# Design review: a minibinder against ribosomal protein eL33

The binder covered a patch of beta strands and flanking loops on eL33, a large ribosomal subunit protein from Tetrahymena thermophila. This surface mixed aromatic and aliphatic side chains with several arginines.

Target sequence: MAKTSTSPVAPTRLWVKAAFTGFRRSKHTQNSNQALLKLQNVNTKEDVAFYQGKRVVYIYKGQKKNGSNYRTIWGRIGKAHGNNGVAVARFAHNLPPQAIGSVLRVMLYPNRA

Starting binder, 63 residues in three helices: DEKERYMRVYKELFAEFDLKDAISIVKAMIKGLEEEEDDEEAKIMKEVLKKLLKILEEKLKNQ

The two are predicted to dock like this:
């Protein structure tokens, strides 16, 4: 069944929240370019599939000297990690460990059917 | 119509930020995308963010 809410207009949401819970581990090493994100209101592996390929952004405030300068690190949502709505994401630059626990934003637009 | 949809969605998602901070954040998002490889998805995302930025800057002017 092909069903779309609206074809010519933007989706109902621009983004959803995701919690950065930690880095993906490989054996005895942490792979810092692969982050684990708990997607808001996503509780199953099947629901994660909708978000695969979507961009995600970490937003943080820069140094005070330059005024209110916000900075970003962009990434993409990858495969589901486990069965509880967690996905692996890859970022253009490694997220700082201090970012663990932060809320990131998963962009829902553009919507590709 | 499209402006109203963007403003409604924006208000729901940026409710905890004042308008000046929201503008700064959107500008930073656009800059970050420009620094990466510019594929078709990134071009579309930047277009959406620039439209949102324009709407927010208009709103700031009218305060």
């Amino acid at each position: 069944m092909a069903k779309t809410s609206t074809s010519p207009v933007a989706p109902t949401r621009l983004w959803v929240k995701a919690a950065f819970t930690g880095f993906r581990r490989s054996k005895h090493t942490q792979n810092s370019n692969q982050a684990l994100l708990k997607l808001q209101n996503v509780n199953t592996k099947e629901d994660v599939a909708f978000y695969q390929g979507k961009r995600v952004v970490y937003i943080y405030k820069g140094q005070k000297k330059n005024g209110s300068n916000y900075r970003t690190i962009w990434g993409r949502i990858g495969k589901a990690h486990g069965n509880n709505g967690v996905a692996v994401a890859r970022f253009a630059h490694n997220l700082p460990p201090q970012a663990i626990g932060s809320v990131l934003r998963v962009m829902l637009y553009p919507n590709r059917a | 119509d499209e402006k109203e949809r963007y403003m409604r969605v924006y208000k729901e998602l940026f409710a905890e930020f004042d308008l000046k901070d929201a503008i700064s954040i959107v500008k930073a998002m656009i800059k970050g995308l420009e620094e990466e490889e510019d594929d078709e998805e990134a071009k579309i995302m930047k277009e959406v963010l620039k439209k949102l930025l324009k709407i927010l800057e208009e709103k700031l002017k009218n305060q």

All structures and binding outcomes described here were computed, and none was measured in a laboratory. Each mutant was made from, and compared with, the best design so far, called the reference.

## 1. A42W

With A42W, the predicted association with the target seemed to hold, and the reference stayed. In helix 3, alanine had only grazed target R55, whereas tryptophan lay against R55, W74 and R76. The pose shifted, however, and binder L13, M29 and L33 lost packing, which may have cancelled the gain.

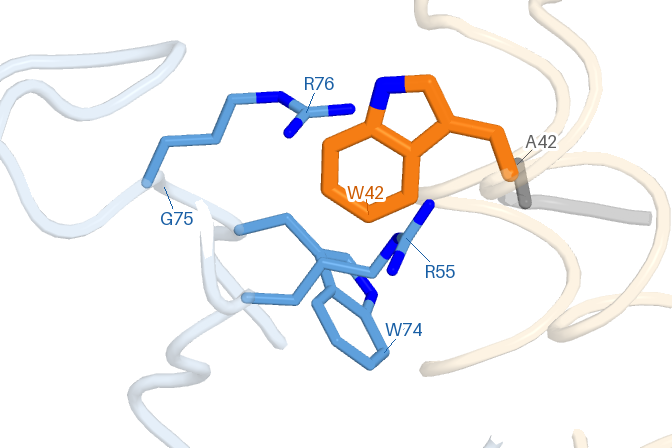
A42W beside target R55, W74, G75 and R76, with the old side chain gray, the new one orange and target residues blue. In every panel, a dashed line is a polar contact in that particular model; the text goes by what most predictions agree on, which may be fewer bonds.

## 2. G32Y

Checked computationally, G32Y looked like a wash and was not kept. The helix 2 glycine had skimmed target T72 and W74, and tyrosine rested on W74. Binder A28 and M29 lost their backbone hydrogen bonds to that strand, suggesting that the ring traded close approach for packing.

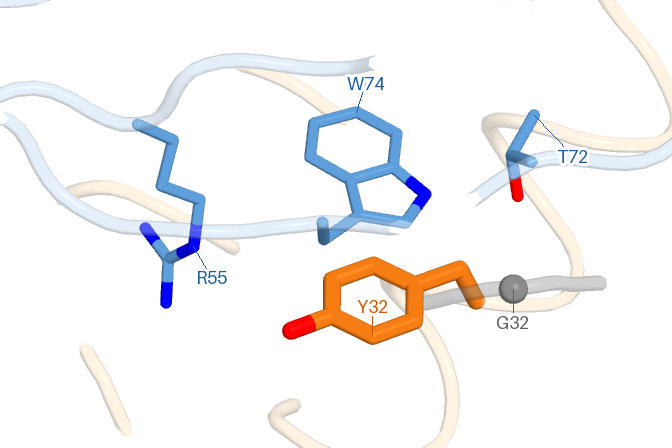
G32Y with target R55, T72 and W74.

## 3. I25V

I'd call I25V neutral for predicted binding, and isoleucine stayed. Both side chains reached from helix 2 to target I59 and Y70, so this hydrophobic patch apparently tolerated a slightly smaller branched residue.

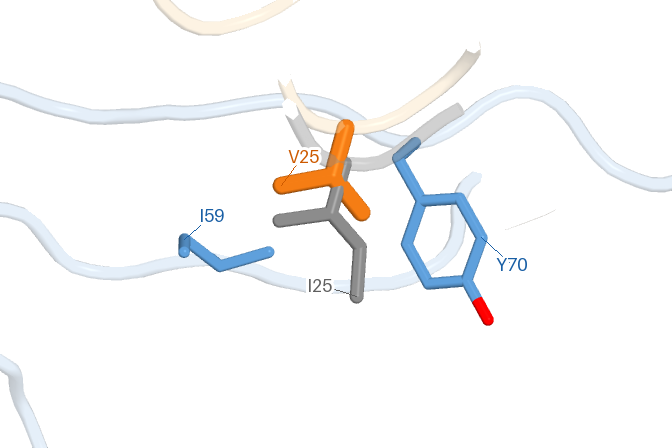
I25V with target I59 and Y70.

## 4. R5N, L13M and F17W

Together, R5N, L13M and F17W were favorable for predicted binding, and this mutant became the reference. In helix 1, position 5 went from brushing target V9 to lying against Y109, while position 13 kept target W15 and exchanged L14 for R105. The loop tryptophan met target Y70 and R105, which phenylalanine had scarcely reached. Better coverage plausibly helped, but the pose shifted and no mutation was tested alone.

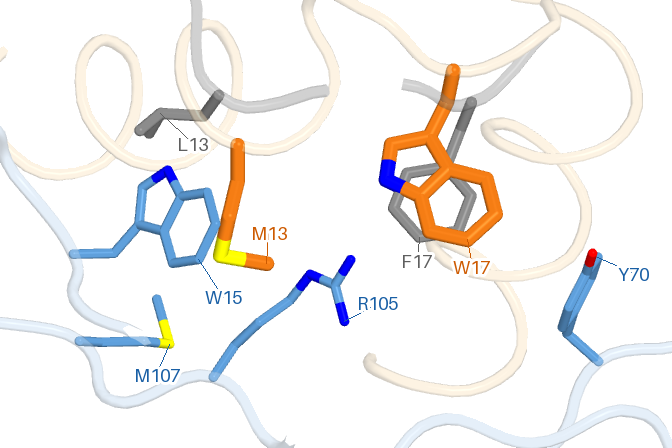
L13M and F17W with target W15, Y70, R105 and M107, the old binder laid onto the new pose.

## 5. Y10F and G32D

The Y10F and G32D mutant was built from the reference; it was the stronger predicted binder and replaced it. In helix 1, phenylalanine kept tyrosine's contact with target M107 and added W74. In helix 2, aspartate made a hydrogen bond to target T72 that glycine had lacked. Either a less polar ring or a partner for the threonine hydroxyl could have supplied the gain.

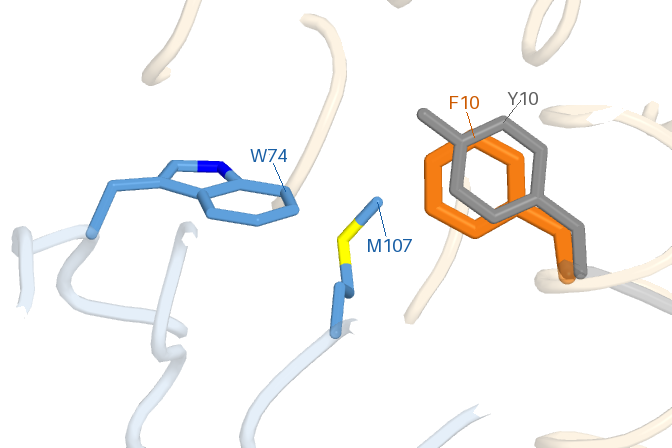
Y10F with target W74 and M107.

## 6. E2A and M7R

For the E2A and M7R mutant, the computed strength of binding shrank, and both were dropped. Neither helix 1 position touched the target consistently, before or after. Elsewhere, binder V9 lost target M107 and Y109, but the mutated residues' own contacts did not explain the result.

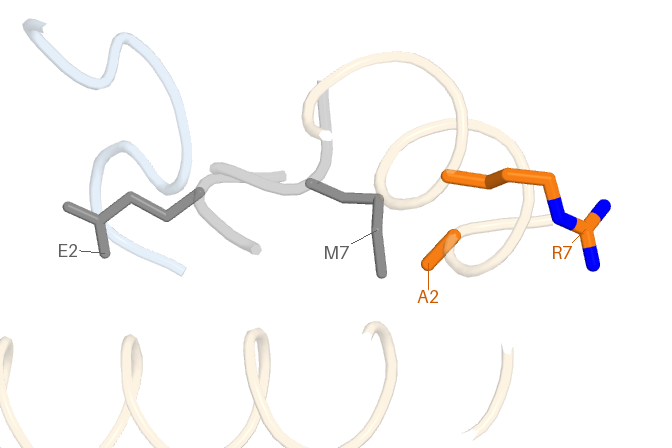
E2A and M7R, the old binder laid onto the new pose, with no target residue near enough to draw.

## 7. M29Y and E41Q

With M29Y and E41Q, the predicted association seemed to deteriorate sharply, and the reference stood. The mutant could not be placed reliably, leaving its contacts unknown. Binder M29 in helix 2 had nestled against target V57, T72 and W74, and binder E41 in helix 3 had formed salt bridges with target R55 and R76. Crowding by the ring, loss of the charge, or both may have been responsible.

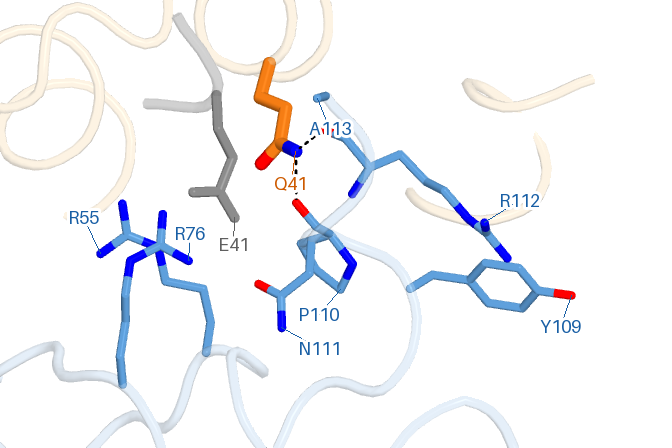
E41Q with target R55, R76 and Y109 through A113.

## 8. Y6L

Checked computationally, Y6L looked like an upgrade and entered the reference. The helix 1 tyrosine had lain on target M107 and Y109, whereas leucine settled on P110. Binder E2 also reached that proline, and binder D32 gained a hydrogen bond to the target T72 backbone. This single change suggested that a smaller aliphatic side chain seated the helix better beside the target's C-terminal loop.

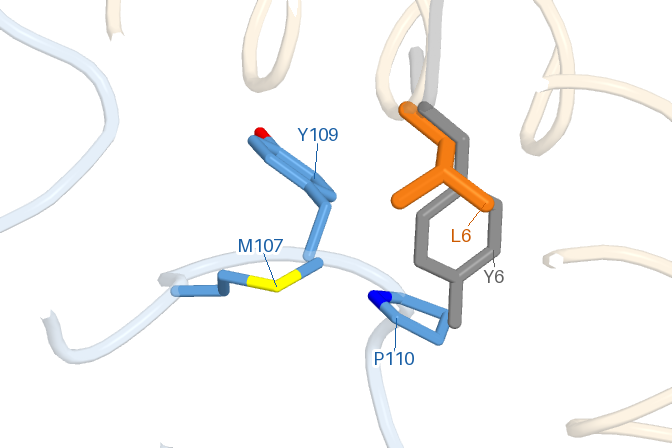
Y6L with target M107, Y109 and P110.

## 9. L6R and E12D

I'd call L6R with E12D a loser for predicted binding, and neither was kept. In helix 1, arginine gave up leucine's packing on target P110 and only brushed N111. The shorter acid at position 12 retained target L14, including the hydrogen bond to its backbone, but lost R13 and W15. Either loss of packing could have mattered.

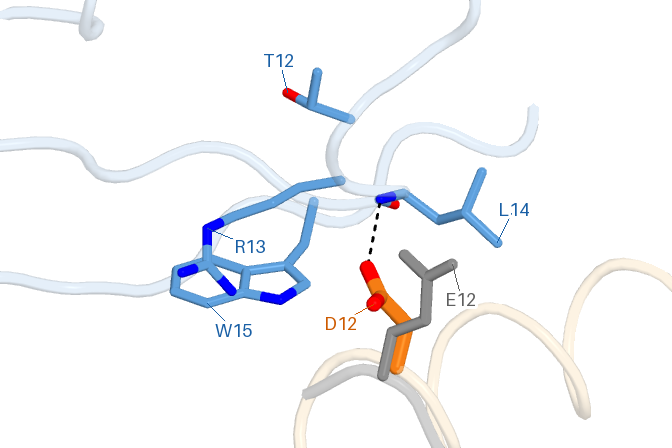
E12D with target T12, R13, L14 and W15.

## 10. L6Y and V9A

L6Y with V9A was strongly unfavorable for predicted binding and was discarded. In helix 1, the restored tyrosine touched target Y109 as well as P110, while alanine kept target L14 and Y109 but lost M107. Binder E2 and N5 lost packing on the C-terminal loop. The earlier preference for leucine made tyrosine a suspect, although this pair alone could not separate the effects.

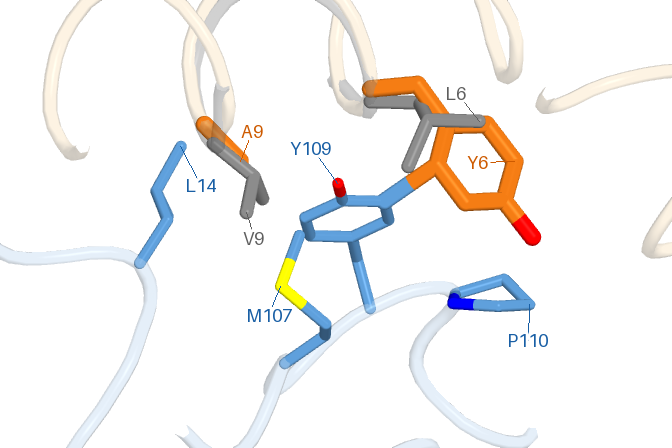
V9A and L6Y with target L14, M107, Y109 and P110.

## 11. E16W and I25L

Built from the reference, the E16W and I25L mutant was the weaker predicted binder and was set aside. The loop glutamate had formed a salt bridge with target R13, and tryptophan found no lasting partner. Leucine in helix 2 met target I59 and Y70 as isoleucine had. The lost charge pair was the more visible explanation, though leucine's shape could also have contributed.

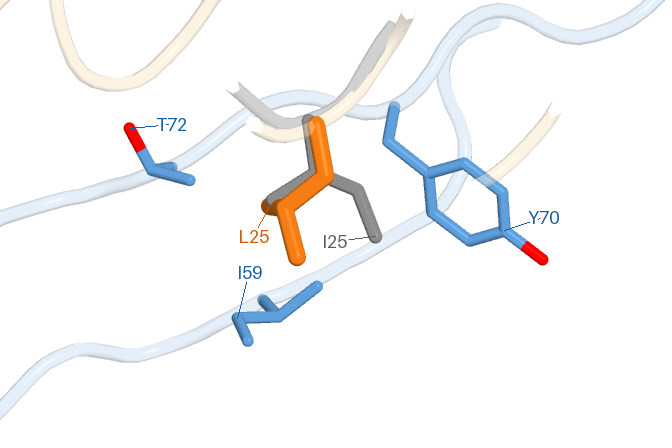
I25L with target I59, Y70 and T72.

## 12. V9A and D18P

For the V9A and D18P mutant, the computed strength of binding grew slightly, and both were carried forward. Alanine in helix 1 kept target L14 but gave up M107 and Y109, while binder L6 picked up target Y109. Position 18 had no stable contact in either form, so any benefit from proline may have come from stiffening its loop. That V9A was tolerated here pointed further to L6Y as the liability in mutant 10.

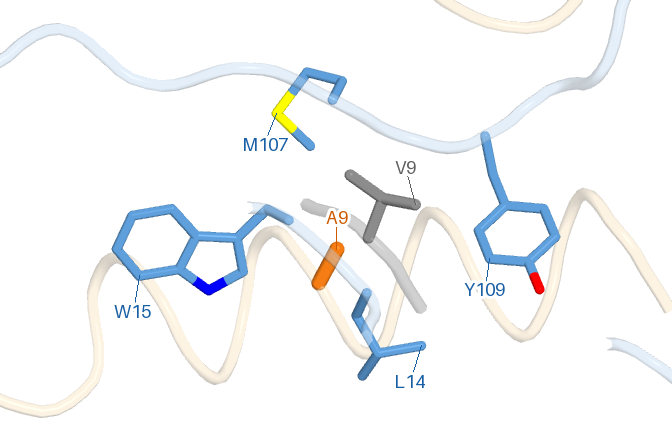
V9A with target L14, W15, M107 and Y109.

## 13. N5Q, D32G and I44L

With N5Q, D32G and I44L, the predicted association seemed to deteriorate, and none was retained. Position 5 still met target L14 and Y109, and position 44 in helix 3 still met target P110. Glycine at 32 removed the hydrogen bond to target T72, the likeliest cause, though not an isolated one.

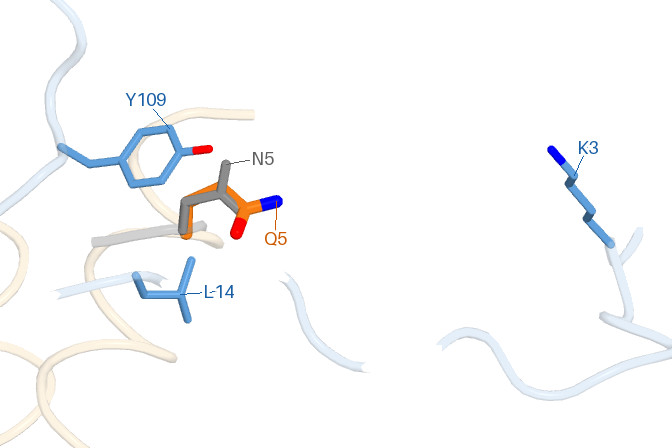
N5Q with target K3, L14 and Y109.

## 14. S24H and L33D

Checked computationally, S24H with L33D looked like a downgrade and was dropped. In helix 2, histidine stayed against target S68 but lost serine's packing on Y70 and its hydrogen bond to that backbone. Aspartate exchanged leucine's contact with target W74 for a salt bridge to R55, while binder E36 lost its own bridge there. The new acid thus seemed merely to displace an existing one.

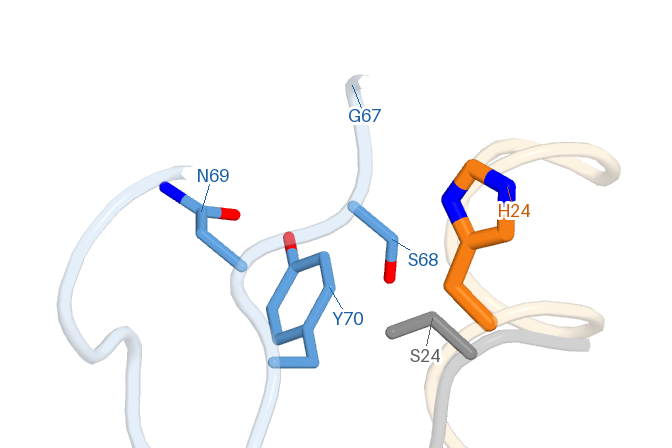
S24H with target G67, S68, N69 and Y70.

## 15. N5L, L6Y and D32G

I'd call N5L, L6Y and D32G together a heavy loser for predicted binding, so the reference stayed. Leucine at 5 kept target Y109 but lost L14, and glycine again forfeited the hydrogen bond to target T72. Tyrosine kept position 6's packing and added a hydrogen bond to the target Y109 backbone, evidently too little to compensate. Both reversions had appeared in earlier setbacks, but their shares remained uncertain.

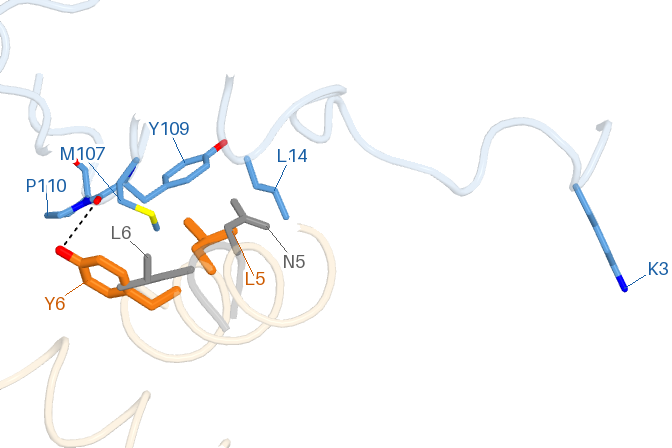
L6Y and N5L with target K3, L14, M107, Y109 and P110.

## 16. K20E, D32N and D39T

The combination of K20E, D32N and D39T was favorable for predicted binding and became the reference. Asparagine bonded to both the side chain and backbone of target T72, where aspartate in the preceding reference had held only the side chain. An amide can both donate and accept hydrogen bonds, which may have suited this strand. Binder positions 20 in helix 2 and 39 in a loop made little or no contact in either form, but their charge changes could also have counted.

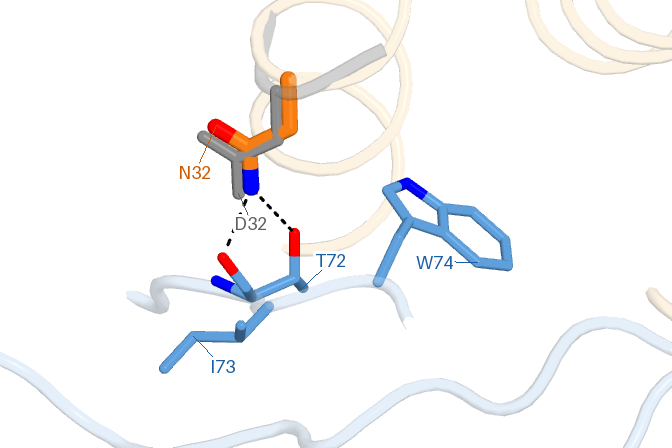
D32N with target T72, I73 and W74.

## 17. F10A

The F10A mutant, built from the reference, was by far the weaker predicted binder and was rejected. Phenylalanine had pressed against target M107, whereas alanine only grazed L14. Binder E2 and N5 also lost contacts, suggesting that the ring helped position helix 1 as well as covering a hydrophobic spot.

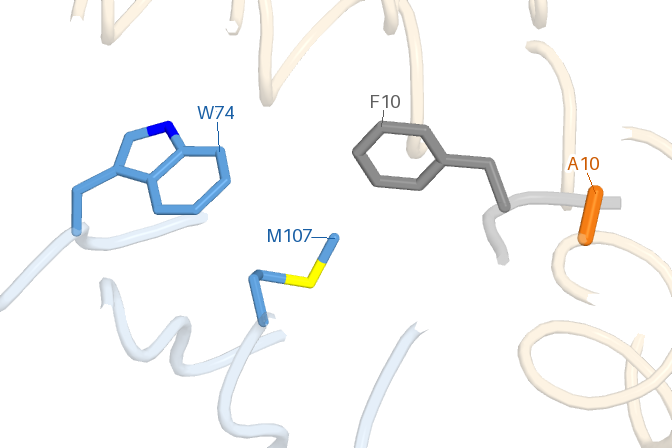
F10A with target W74 and M107.

## 18. E40Y and E41Y

For the E40Y and E41Y mutant, the computed strength of binding shrank, and the reference was unchanged. In helix 3, position 40 gained a contact with target R112. Tyrosine at 41 still lay against target R55 and P110 and bonded to the latter's backbone, but the salt bridges to target R55 and R76 were gone. Aromatic packing appeared a poor substitute for those charge pairs.

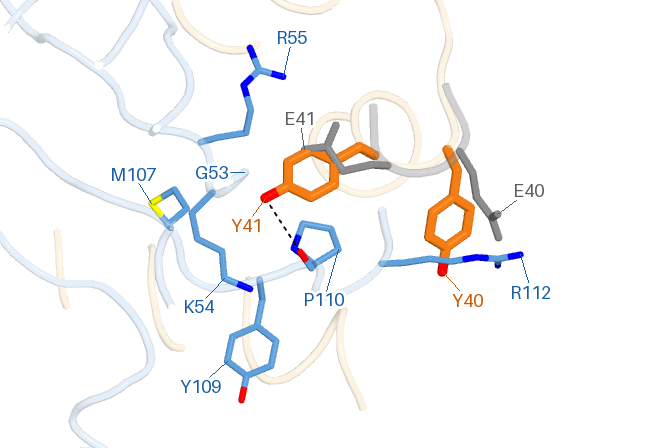
E41Y and E40Y with nearby target residues including R55, Y109, P110 and R112.

## The final design and what the target wants

Mutant 16 was the overall best, with a confidently modelled interface and far better predicted binding than the start. It carried R5N, Y6L, V9A, Y10F, L13M, F17W, D18P, K20E, G32N and D39T.

Final sequence: DEKENLMRAFKEMFAEWPLEDAISIVKAMIKNLEEEEDTEEAKIMKEVLKKLLKILEEKLKNQ

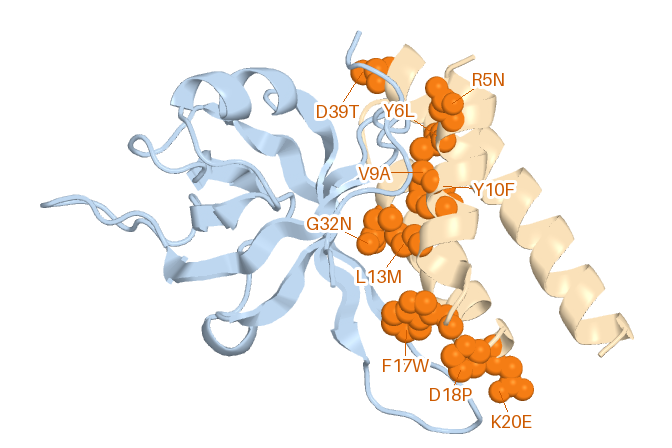
The whole final complex, with the target pale blue, the binder pale orange and side chains that differ from the start as orange spheres.

The predictions favored a fitted hydrophobic face on helix 1. The clearest evidence came from single mutations: leucine rather than tyrosine at binder position 6, beside target Y109 and P110, and phenylalanine rather than alanine at 10, over target M107. Binder M13 and W17 extended the coverage to target W15, R105 and Y70, though they arrived as a group with binder N5.

Along helix 2, the predictions favored close approach to the target strand from Y70 to W74. The preferred designs had a small hydrogen-bonding serine at binder position 24, isoleucine or valine at 25, methionine at 29 and leucine at 33. At 32 they had a polar partner for target T72, asparagine in the best case. Acidic binder E36 paired with target R55, and binder E41 with target R55 and R76.

The changes to avoid, on these predictions, were tyrosine at 6 and alanine at 10. Less certainly, because they came in combinations, the same applied to arginine at 6, glycine at 32, rings at 16, 24 or 29, an acid at 33 and loss of the charge at 41. Added aromatic bulk at 32 or 42 made new contacts without improving predicted binding.